Student: The target is a helix-hairpin-helix domain-containing protein from Actinomycetes.

Its sequence: MSTSPTSSTSPTSLNELPRIGAPASRGLGAAGFTTLRQLAGVPRQDLAQLHGVGPKALDIIEAALSEHGLSLK

The starting antibody Fv: VH: QITLKESGPTLVKPTQTLTLTCTVSGFSTSQYLIHWIRQPPGKALEWLGVIYGLGITNYNAAFMSRLTITKDNSKNQVVLTMNNMDPVDTATYYCARHIATRDHFDYWGQGTLVTVSS VL: DIQMTQSPSSLSASVGDRVTITCKASQDIEKIVAWYQQKPGKAPKLLIYDASTLNTGVPDRFSGSGYGTDFTFTISSLQPEDIATYFCQQNLLLPVTFGQGTKLEIK

Structure prediction before any mutation:
């Protein structure tokens, strides 16, 4: 299958996580974070210490939060 | 059976530091979120902060300069520390459990009244 | 912060009456509303979550509805044991915020 599906660029719902890869999603889930809105105001440096959660995942999260006028701390 | 119980001093003098301990039974603090919530006499509940299963915290901005929440998963305890207490901080203090995939508090401790007075 | 404005602040009703309490959110919170019962000297007890989902073990005379900003809590037939203060709560976004409460009395 070589055709790419057309993706629309829309904000990630506050009730889900953006696409950040399975390791990052599992690391956040283990810490109790299953939705984007739960991450608002959480210190970035604390999240960076979670297993599987790297700078790329955190950049994606911060971009997704900013689309809602929110941010990490 | 699931229980939460707040313990600590019931009388604190102005400027002193309050330390309350929430001891839980029937679940692990490593798997659930614990919140601290207070209720001044005759007033609405006020959310103070949350500690997540792996120790990350998020605090109400109104209290964050003097509030610390910590945990000891081996003892199933969550500790609230609030510095520089004032008579307006007189309230019943609760700990409450939050399932990460939900948005509500399914179990509460019975609360402890803390009076801040000279 | 998201404010939850609850009305009425107090309510007096007879056993068997239908009781309605409302909550209005200062912004769209979808269905992320819970309702609690608090009896004098006791901790809050969860009755309803996600605006309309009855918590386990809660009698079916309790119900809730709403989406967006306007939410309603109903007791279909008031019982003597329902004397309490009732609170709404949002947790779409932190800080968690609560309504001011409705004190329900039996007349």
């Amino acid at each position: 299958m070589s055709t790419s599906p057309t993706s629309s660029t829309s904000p990630t719902s506050l009730n889900e996580l953006p696409r950040i890869g399975a390791p990052a999603s599992r690391g956040l889930g283990a810490a109790g974070f299953t939705t984007l809105r739960q991450l608002a105001g959480v210190p970035r440096q604390d999240l960076a210490q979670l297993h599987g959660v790297g700078p790329k995942a955190l950049d994606i999260i911060e971009a997704a939060l900013s689309e809602h006028g929110l941010s990490l701390k | 059976q699931i229980t939460l119980k707040e313990s600590g001093p019931t009388l604190v003098k102005p400027t002193q530091t309050l330390t309350l301990t929430c001891t839980v039974s029937g679940f692990s603090t490593s798997q659930y979120l614990i919140h601290w919530i207070r209720q001044p006499p005759g007033k609405a509940l006020e959310w103070l902060g949350v500690i997540y299963g792996l120790g990350i915290t998020n605090y109400n901005a109104a209290f964050m300069s003097r509030l610390t929440i910590t945990k000891d998963n081996s003892k199933n305890q969550v500790v609230l520390t609030m510095n520089n207490m004032d008579p307006v901080d007189t309230a019943t203090y609760y700990c409450a459990r939050h399932i990460a995939t939900r948005d509500h508090f399914d179990y509460w401790g019975q609360g402890t009244l803390v009076t801040v007075s000279s | 912060d998201i404010q939850m404005t609850q009305s009425p602040s107090s309510l007096s009703a007879s056993v068997g009456d239908r009781v309605t309490i409302t909550c209005k959110a200062s912004q769209d919170i979808e269905k992320i509303v819970a309702w609690y019962q608090q009896k004098p000297g006791k901790a809050p007890k969860l009755l309803i979550y996600d605006a309309s989902t009855l918590n386990t073990g809660v009698p079916d005379r309790f119900s809730g509805s709403g989406y967006g900003t306007d939410f309603t809590f109903t007791i279909s037939s008031l019982q003597p044991e329902d004397i309490a203060t009732y609170f709404c709560q949002q947790n779409l976004l932190l800080p968690v915020t609560f309504g001011q409460g409705t004190k329900l009395e039996i007349k």

All structures and changes in binding here are predictions, not measurements.

The first round is heavy T57->V, numbering sequentially along each chain. This CDR-H2 threonine only grazes target P43. What happens?

Tutor: Predicted affinity is about the same, so the starting design remains the parent. The similarly sized valine also grazes P43, which suggests the hydroxyl contributes little.

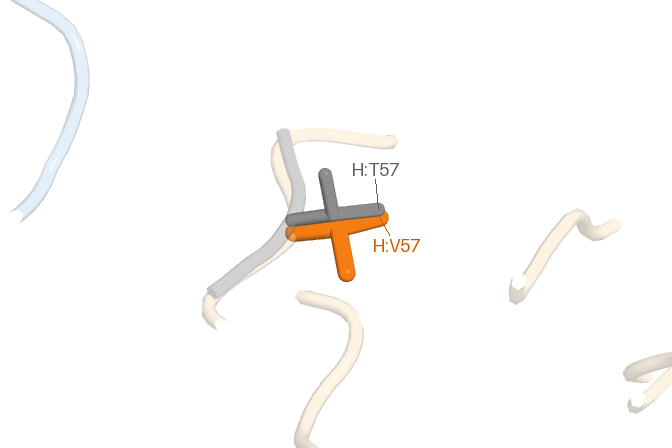
Heavy T57->V, with the old side chain gray and the new one orange; target residues, blue in close-ups, are too distant to appear here. These views use one predicted model apiece and draw its polar contacts as dashes; a bond that most other predictions lack is treated as absent in the text.

Student: Heavy D103 in CDR-H3 forms a salt bridge with target R37. What about D103->E?

Tutor: The predicted effect is strongly negative, and the variant has no reliable pose. Glutamate keeps the charge, so its extra methylene probably misplaces the carboxylate.

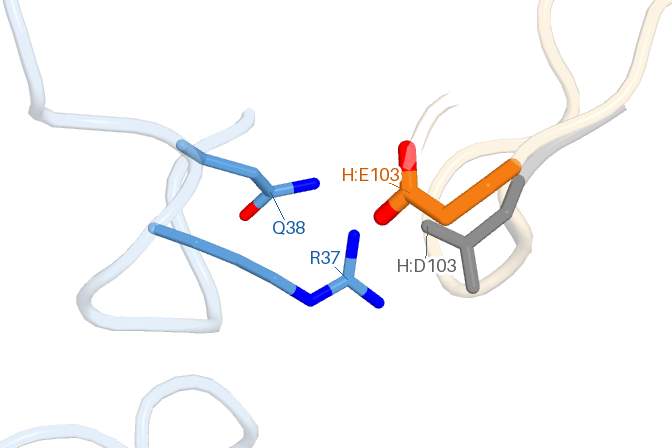
Heavy D103->E, overlaid on the parent's pose, with target R37 and Q38.

Student: Heavy L33->P changes a CDR-H1 leucine that just brushes target G32.

Tutor: That is expected to reduce affinity. The binding geometry becomes uncertain. With so little contact to lose, the cause may be proline's constraint on the backbone.

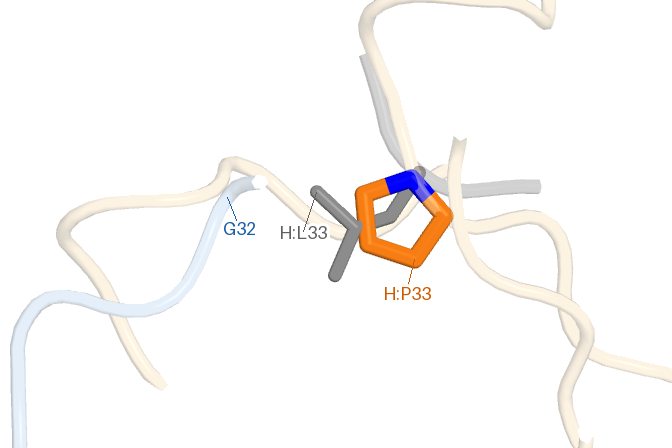
Heavy L33->P beside target G32.

Student: Light L92 in CDR-L3 rests against target R37 and hydrogen-bonds to it through the backbone. How does L92->Q fare?

Tutor: Expected affinity falls sharply. No convincing pose emerges. Glutamine could still make the backbone bond, so losing hydrophobic surface is the likelier problem.

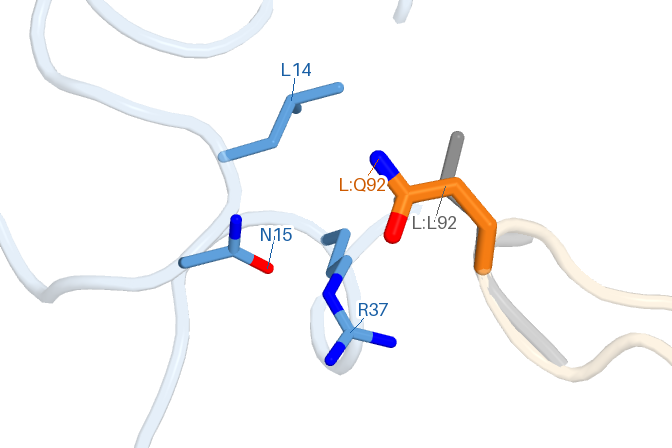
Light L92->Q, overlaid on the parent's pose, with target L14, N15 and R37.

Student: Heavy I56 in CDR-H2 nestles against target F33, D46 and L50. And I56->V?

Tutor: It is expected to reduce affinity greatly. The complex cannot be placed with confidence. Valine is only one carbon smaller, suggesting that this patch needs isoleucine's full reach.

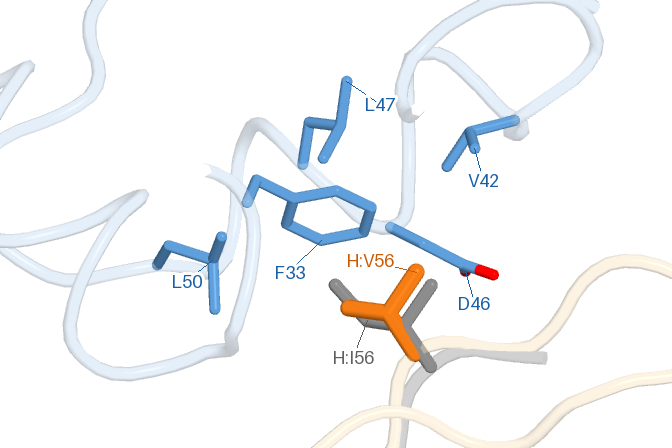
Heavy I56->V among target F33, V42, D46, L47 and L50.

Student: Light I32 in CDR-L1 makes marginal contact with target R37. What does I32->W do?

Tutor: The predicted effect is negative. There is no dependable pose to inspect, but the bulky indole may crowd the arginine.

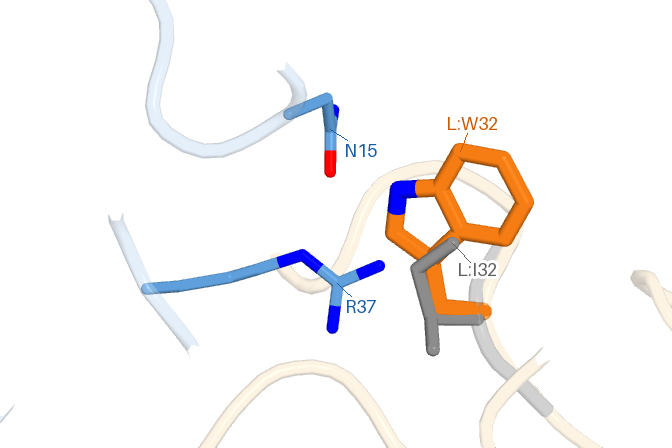
Light I32->W, overlaid on the parent's pose, with target N15 and R37.

Student: Light L93->F replaces a CDR-L3 leucine lying against target R37.

Tutor: A large reduction in affinity is expected. The pose is unresolved; perhaps a rigid ring cannot fit where the branched leucine does.

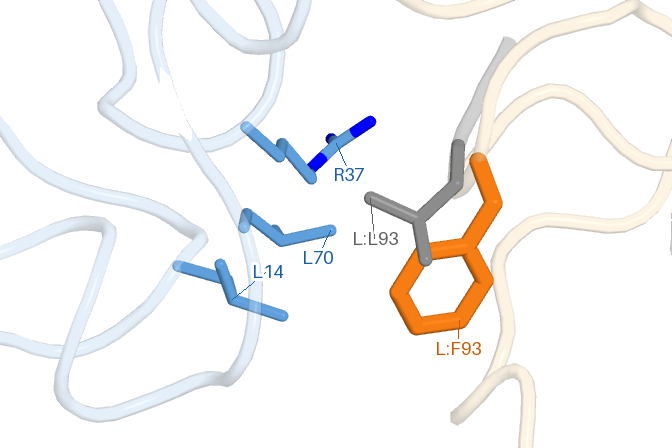
Light L93->F, overlaid on the parent's pose, with target L14, R37 and L70.

Student: And light L93->E, putting an acid in place of that leucine beside target R37?

Tutor: The predicted effect is strongly negative, again without a trustworthy pose. A nearby arginine does not guarantee a salt bridge, and both substitutions suggest that leucine's nonpolar shape matters.

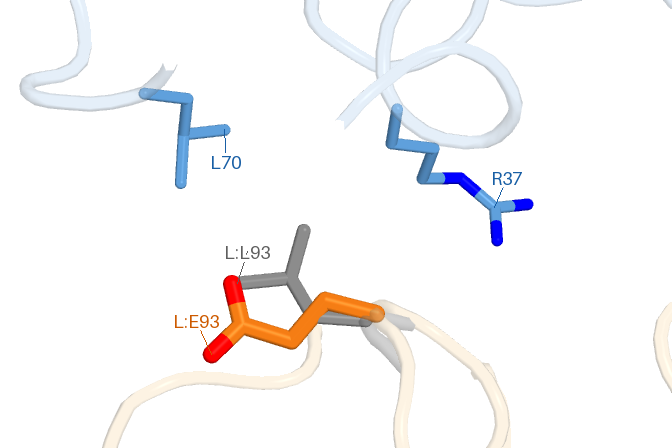
Light L93->E, overlaid on the parent's pose, with target R37 and L70.

Student: Light L92->F returns to the leucine with packing and a backbone bond to target R37.

Tutor: This is expected to enhance affinity greatly, and the variant becomes the parent. Phenylalanine keeps both interactions and also reaches target L14. Elsewhere, light L93 gains contact with target L70, while heavy N58 loses its hydrogen bond to the target A40 backbone. The ring probably covers more hydrophobic surface while offering the arginine a flat face.

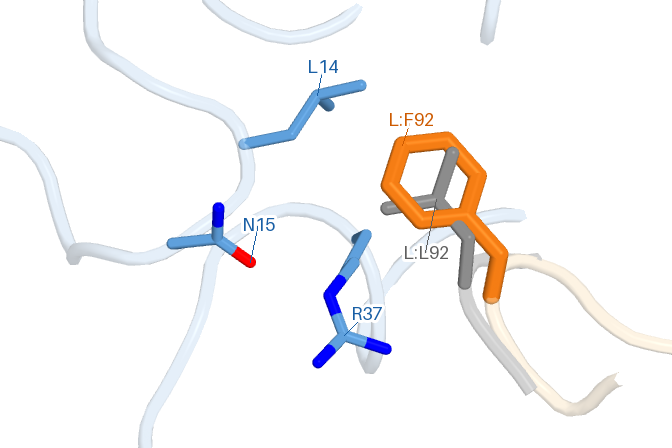
Light L92->F with target L14, N15 and R37.

Student: Heavy Y52 in CDR-H2 lies across target A31, G32 and F33. What comes of Y52->M?

Tutor: Its predicted effect is negative. Methionine retains only the F33 contact, presumably because a slim chain cannot cover this stretch as a broad ring does.

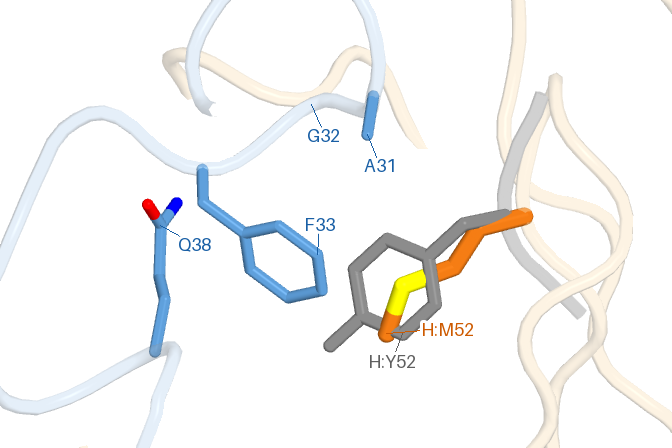
Heavy Y52->M with target A31, G32, F33 and Q38.

Student: Heavy N58 in CDR-H2 now only skims target A40, G41 and V42. What about N58->R?

Tutor: The predicted effect is positive, and the substitution is carried forward. Arginine hydrogen-bonds to the A40 backbone and lies along G41 and V42. Its length likely lets it engage a loop that asparagine scarcely reaches.

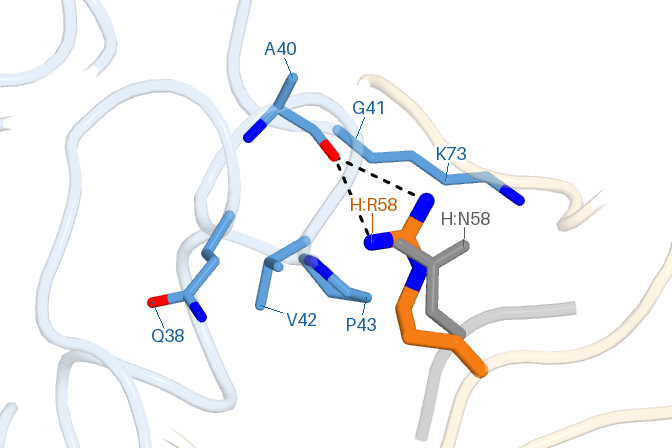
Heavy N58->R with target residues including A40, G41 and V42.

Student: Heavy D103->Y swaps out the aspartate paired with target R37.

Tutor: That round is expected to reduce affinity severely. No clear pose results. Tyrosine removes the charge and adds bulk; taken with glutamate, it points to a need for a short acid.

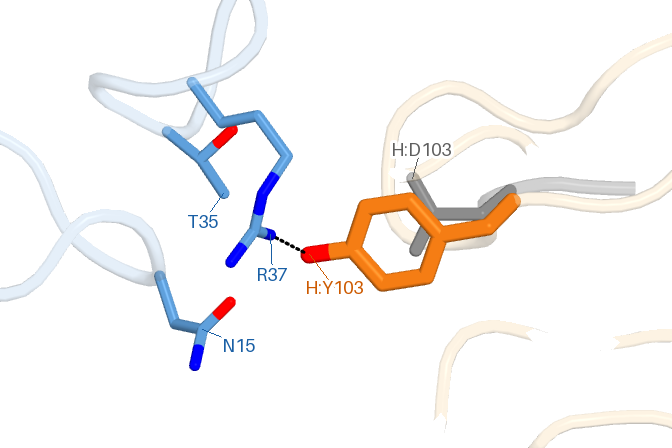
Heavy D103->Y with target N15, T35 and R37.

Student: Light L94 in CDR-L3 has no persistent contact with the target. Does L94->G matter?

Tutor: Yes, the predicted effect is negative. Glycine makes no lasting contact either, but heavy R58 loses its packing against target G41. The cause seems indirect, possibly a looser CDR-L3.

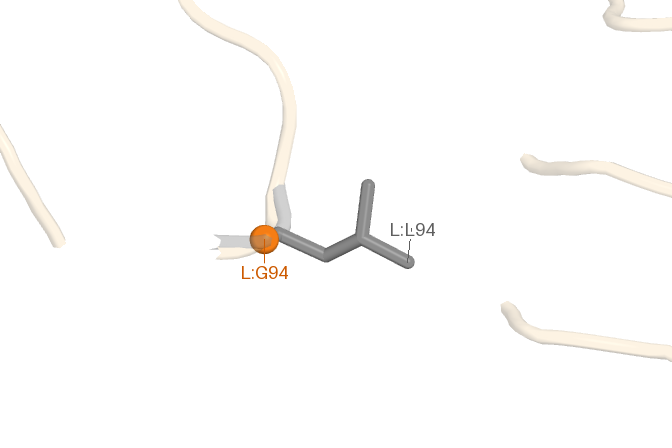
Light L94->G, with no target residue near enough to draw.

Student: In the current parent, light I32 sits against target R37. How about I32->Y?

Tutor: Expected affinity is much reduced, even though tyrosine touches both N15 and R37 on the target. The contacts do not explain this. As with tryptophan, a large ring may be hard to accommodate.

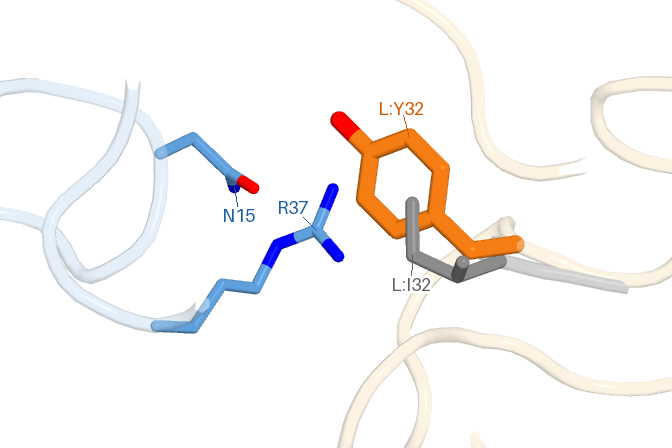
Light I32->Y with target N15 and R37.

Student: Light F92 contacts target L14 and R37, with its backbone bond to the latter. What follows from F92->D?

Tutor: A strongly negative predicted effect, with no settled pose. Like glutamine, aspartate lacks the hydrophobic surface this position appears to need, despite its complementary charge.

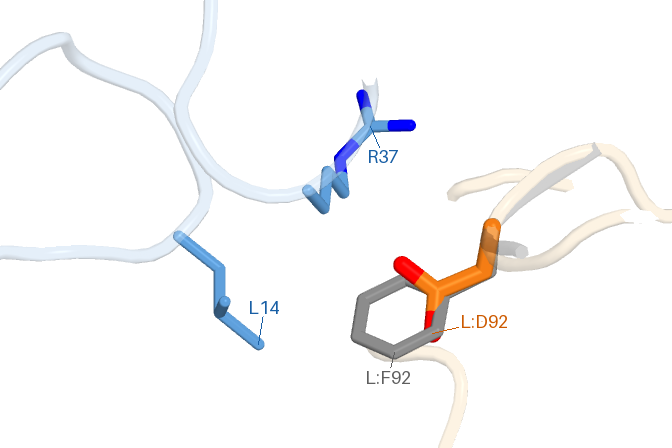
Light F92->D, overlaid on the parent's pose, with target L14 and R37.

Student: Heavy I56->A changes the isoleucine against target F33, D46 and L50.

Tutor: It is expected to reduce affinity steeply. Alanine holds no consistent target contact. Together with valine, this suggests that shorter side chains leave the patch unfilled.

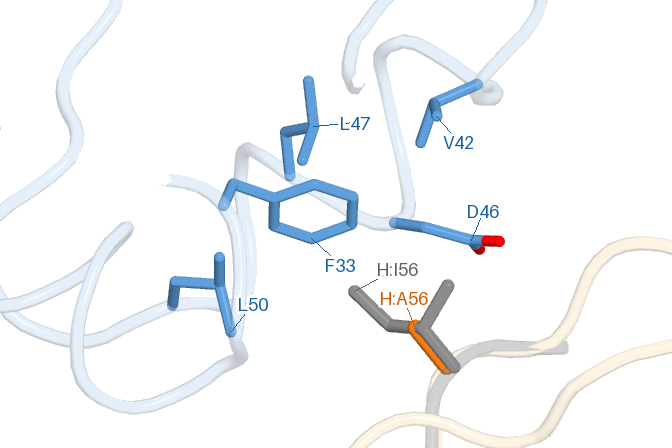
Heavy I56->A among target F33, V42, D46, L47 and L50.

Student: Heavy G53 in CDR-H2 hardly reaches target A31. What does G53->L do?

Tutor: It is expected to enhance affinity, so it joins the parent. Leucine settles against target A30, A31 and G32, and its backbone hydrogen-bonds with that of A31. These small residues at a helix end probably leave room for a nonpolar side chain to cover them.

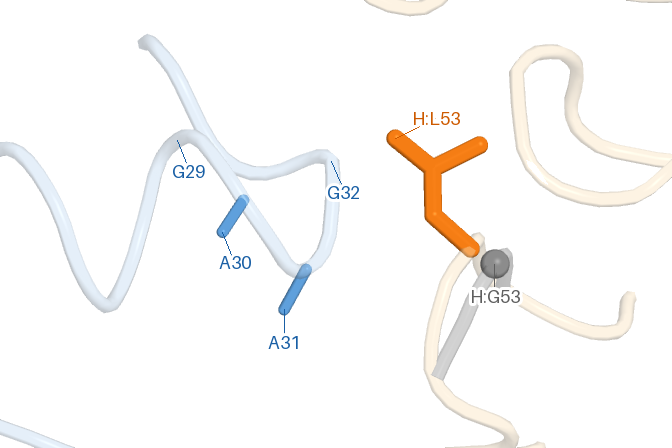
Heavy G53->L with target G29, A30, A31 and G32.

Student: Heavy Q31 in CDR-H1 lacks any sustained target contact. And Q31->K?

Tutor: The predicted effect is essentially neutral, and the parent stays. Lysine does not engage the target either, which likely explains why the charge matters little.

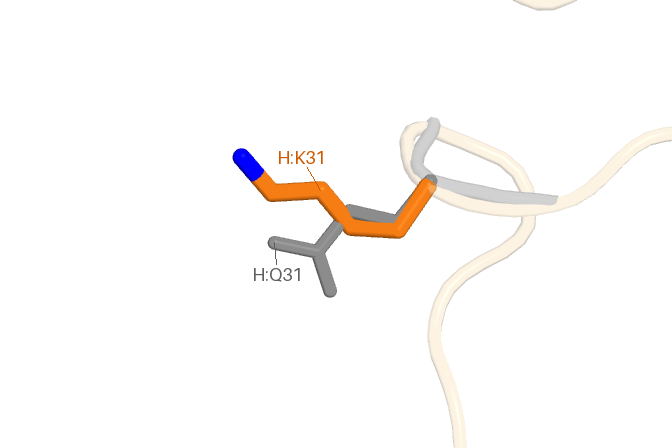
Heavy Q31->K, with no target residue near enough to draw.

Student: Which design ranks highest overall?

Tutor: The one combining light L92->F, heavy N58->R and heavy G53->L. Its predicted binding is far better than the start's, and its interface is modelled with confidence.

Its sequence: VH: QITLKESGPTLVKPTQTLTLTCTVSGFSTSQYLIHWIRQPPGKALEWLGVIYLLGITRYNAAFMSRLTITKDNSKNQVVLTMNNMDPVDTATYYCARHIATRDHFDYWGQGTLVTVSS VL: DIQMTQSPSSLSASVGDRVTITCKASQDIEKIVAWYQQKPGKAPKLLIYDASTLNTGVPDRFSGSGYGTDFTFTISSLQPEDIATYFCQQNFLLPVTFGQGTKLEIK

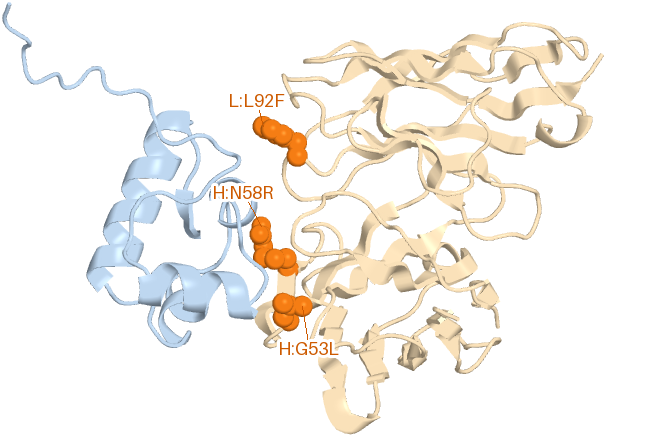
The final complex, with the target pale blue, the binder pale orange and side chains that differ from the start as orange spheres.

Student: So what does this target want from a binder?

Tutor: The predictions favor a close fit around target R37: a short acid at heavy 103, phenylalanine at light 92 reaching target L14, and aliphatic side chains at light 32 and 93. Backbone hydrogen bonds from light N91 and F92 also hold that arginine, while light E30 bonds to target N15 and the heavy A100 backbone to target Q38.

In CDR-H2, they favor tyrosine at heavy 52 and leucine at heavy 53 over target A30 to F33, isoleucine at heavy 56 against target F33, D46 and L50, and arginine's long reach from heavy 58 to the target A40 backbone.

They argue against lengthening heavy D103, shortening heavy I56, making light 92 or 93 polar, or placing rings at light 32 or 93. Proline at heavy 33 and glycine at light 94 are also disfavored, so even positions with little direct contact deserve care.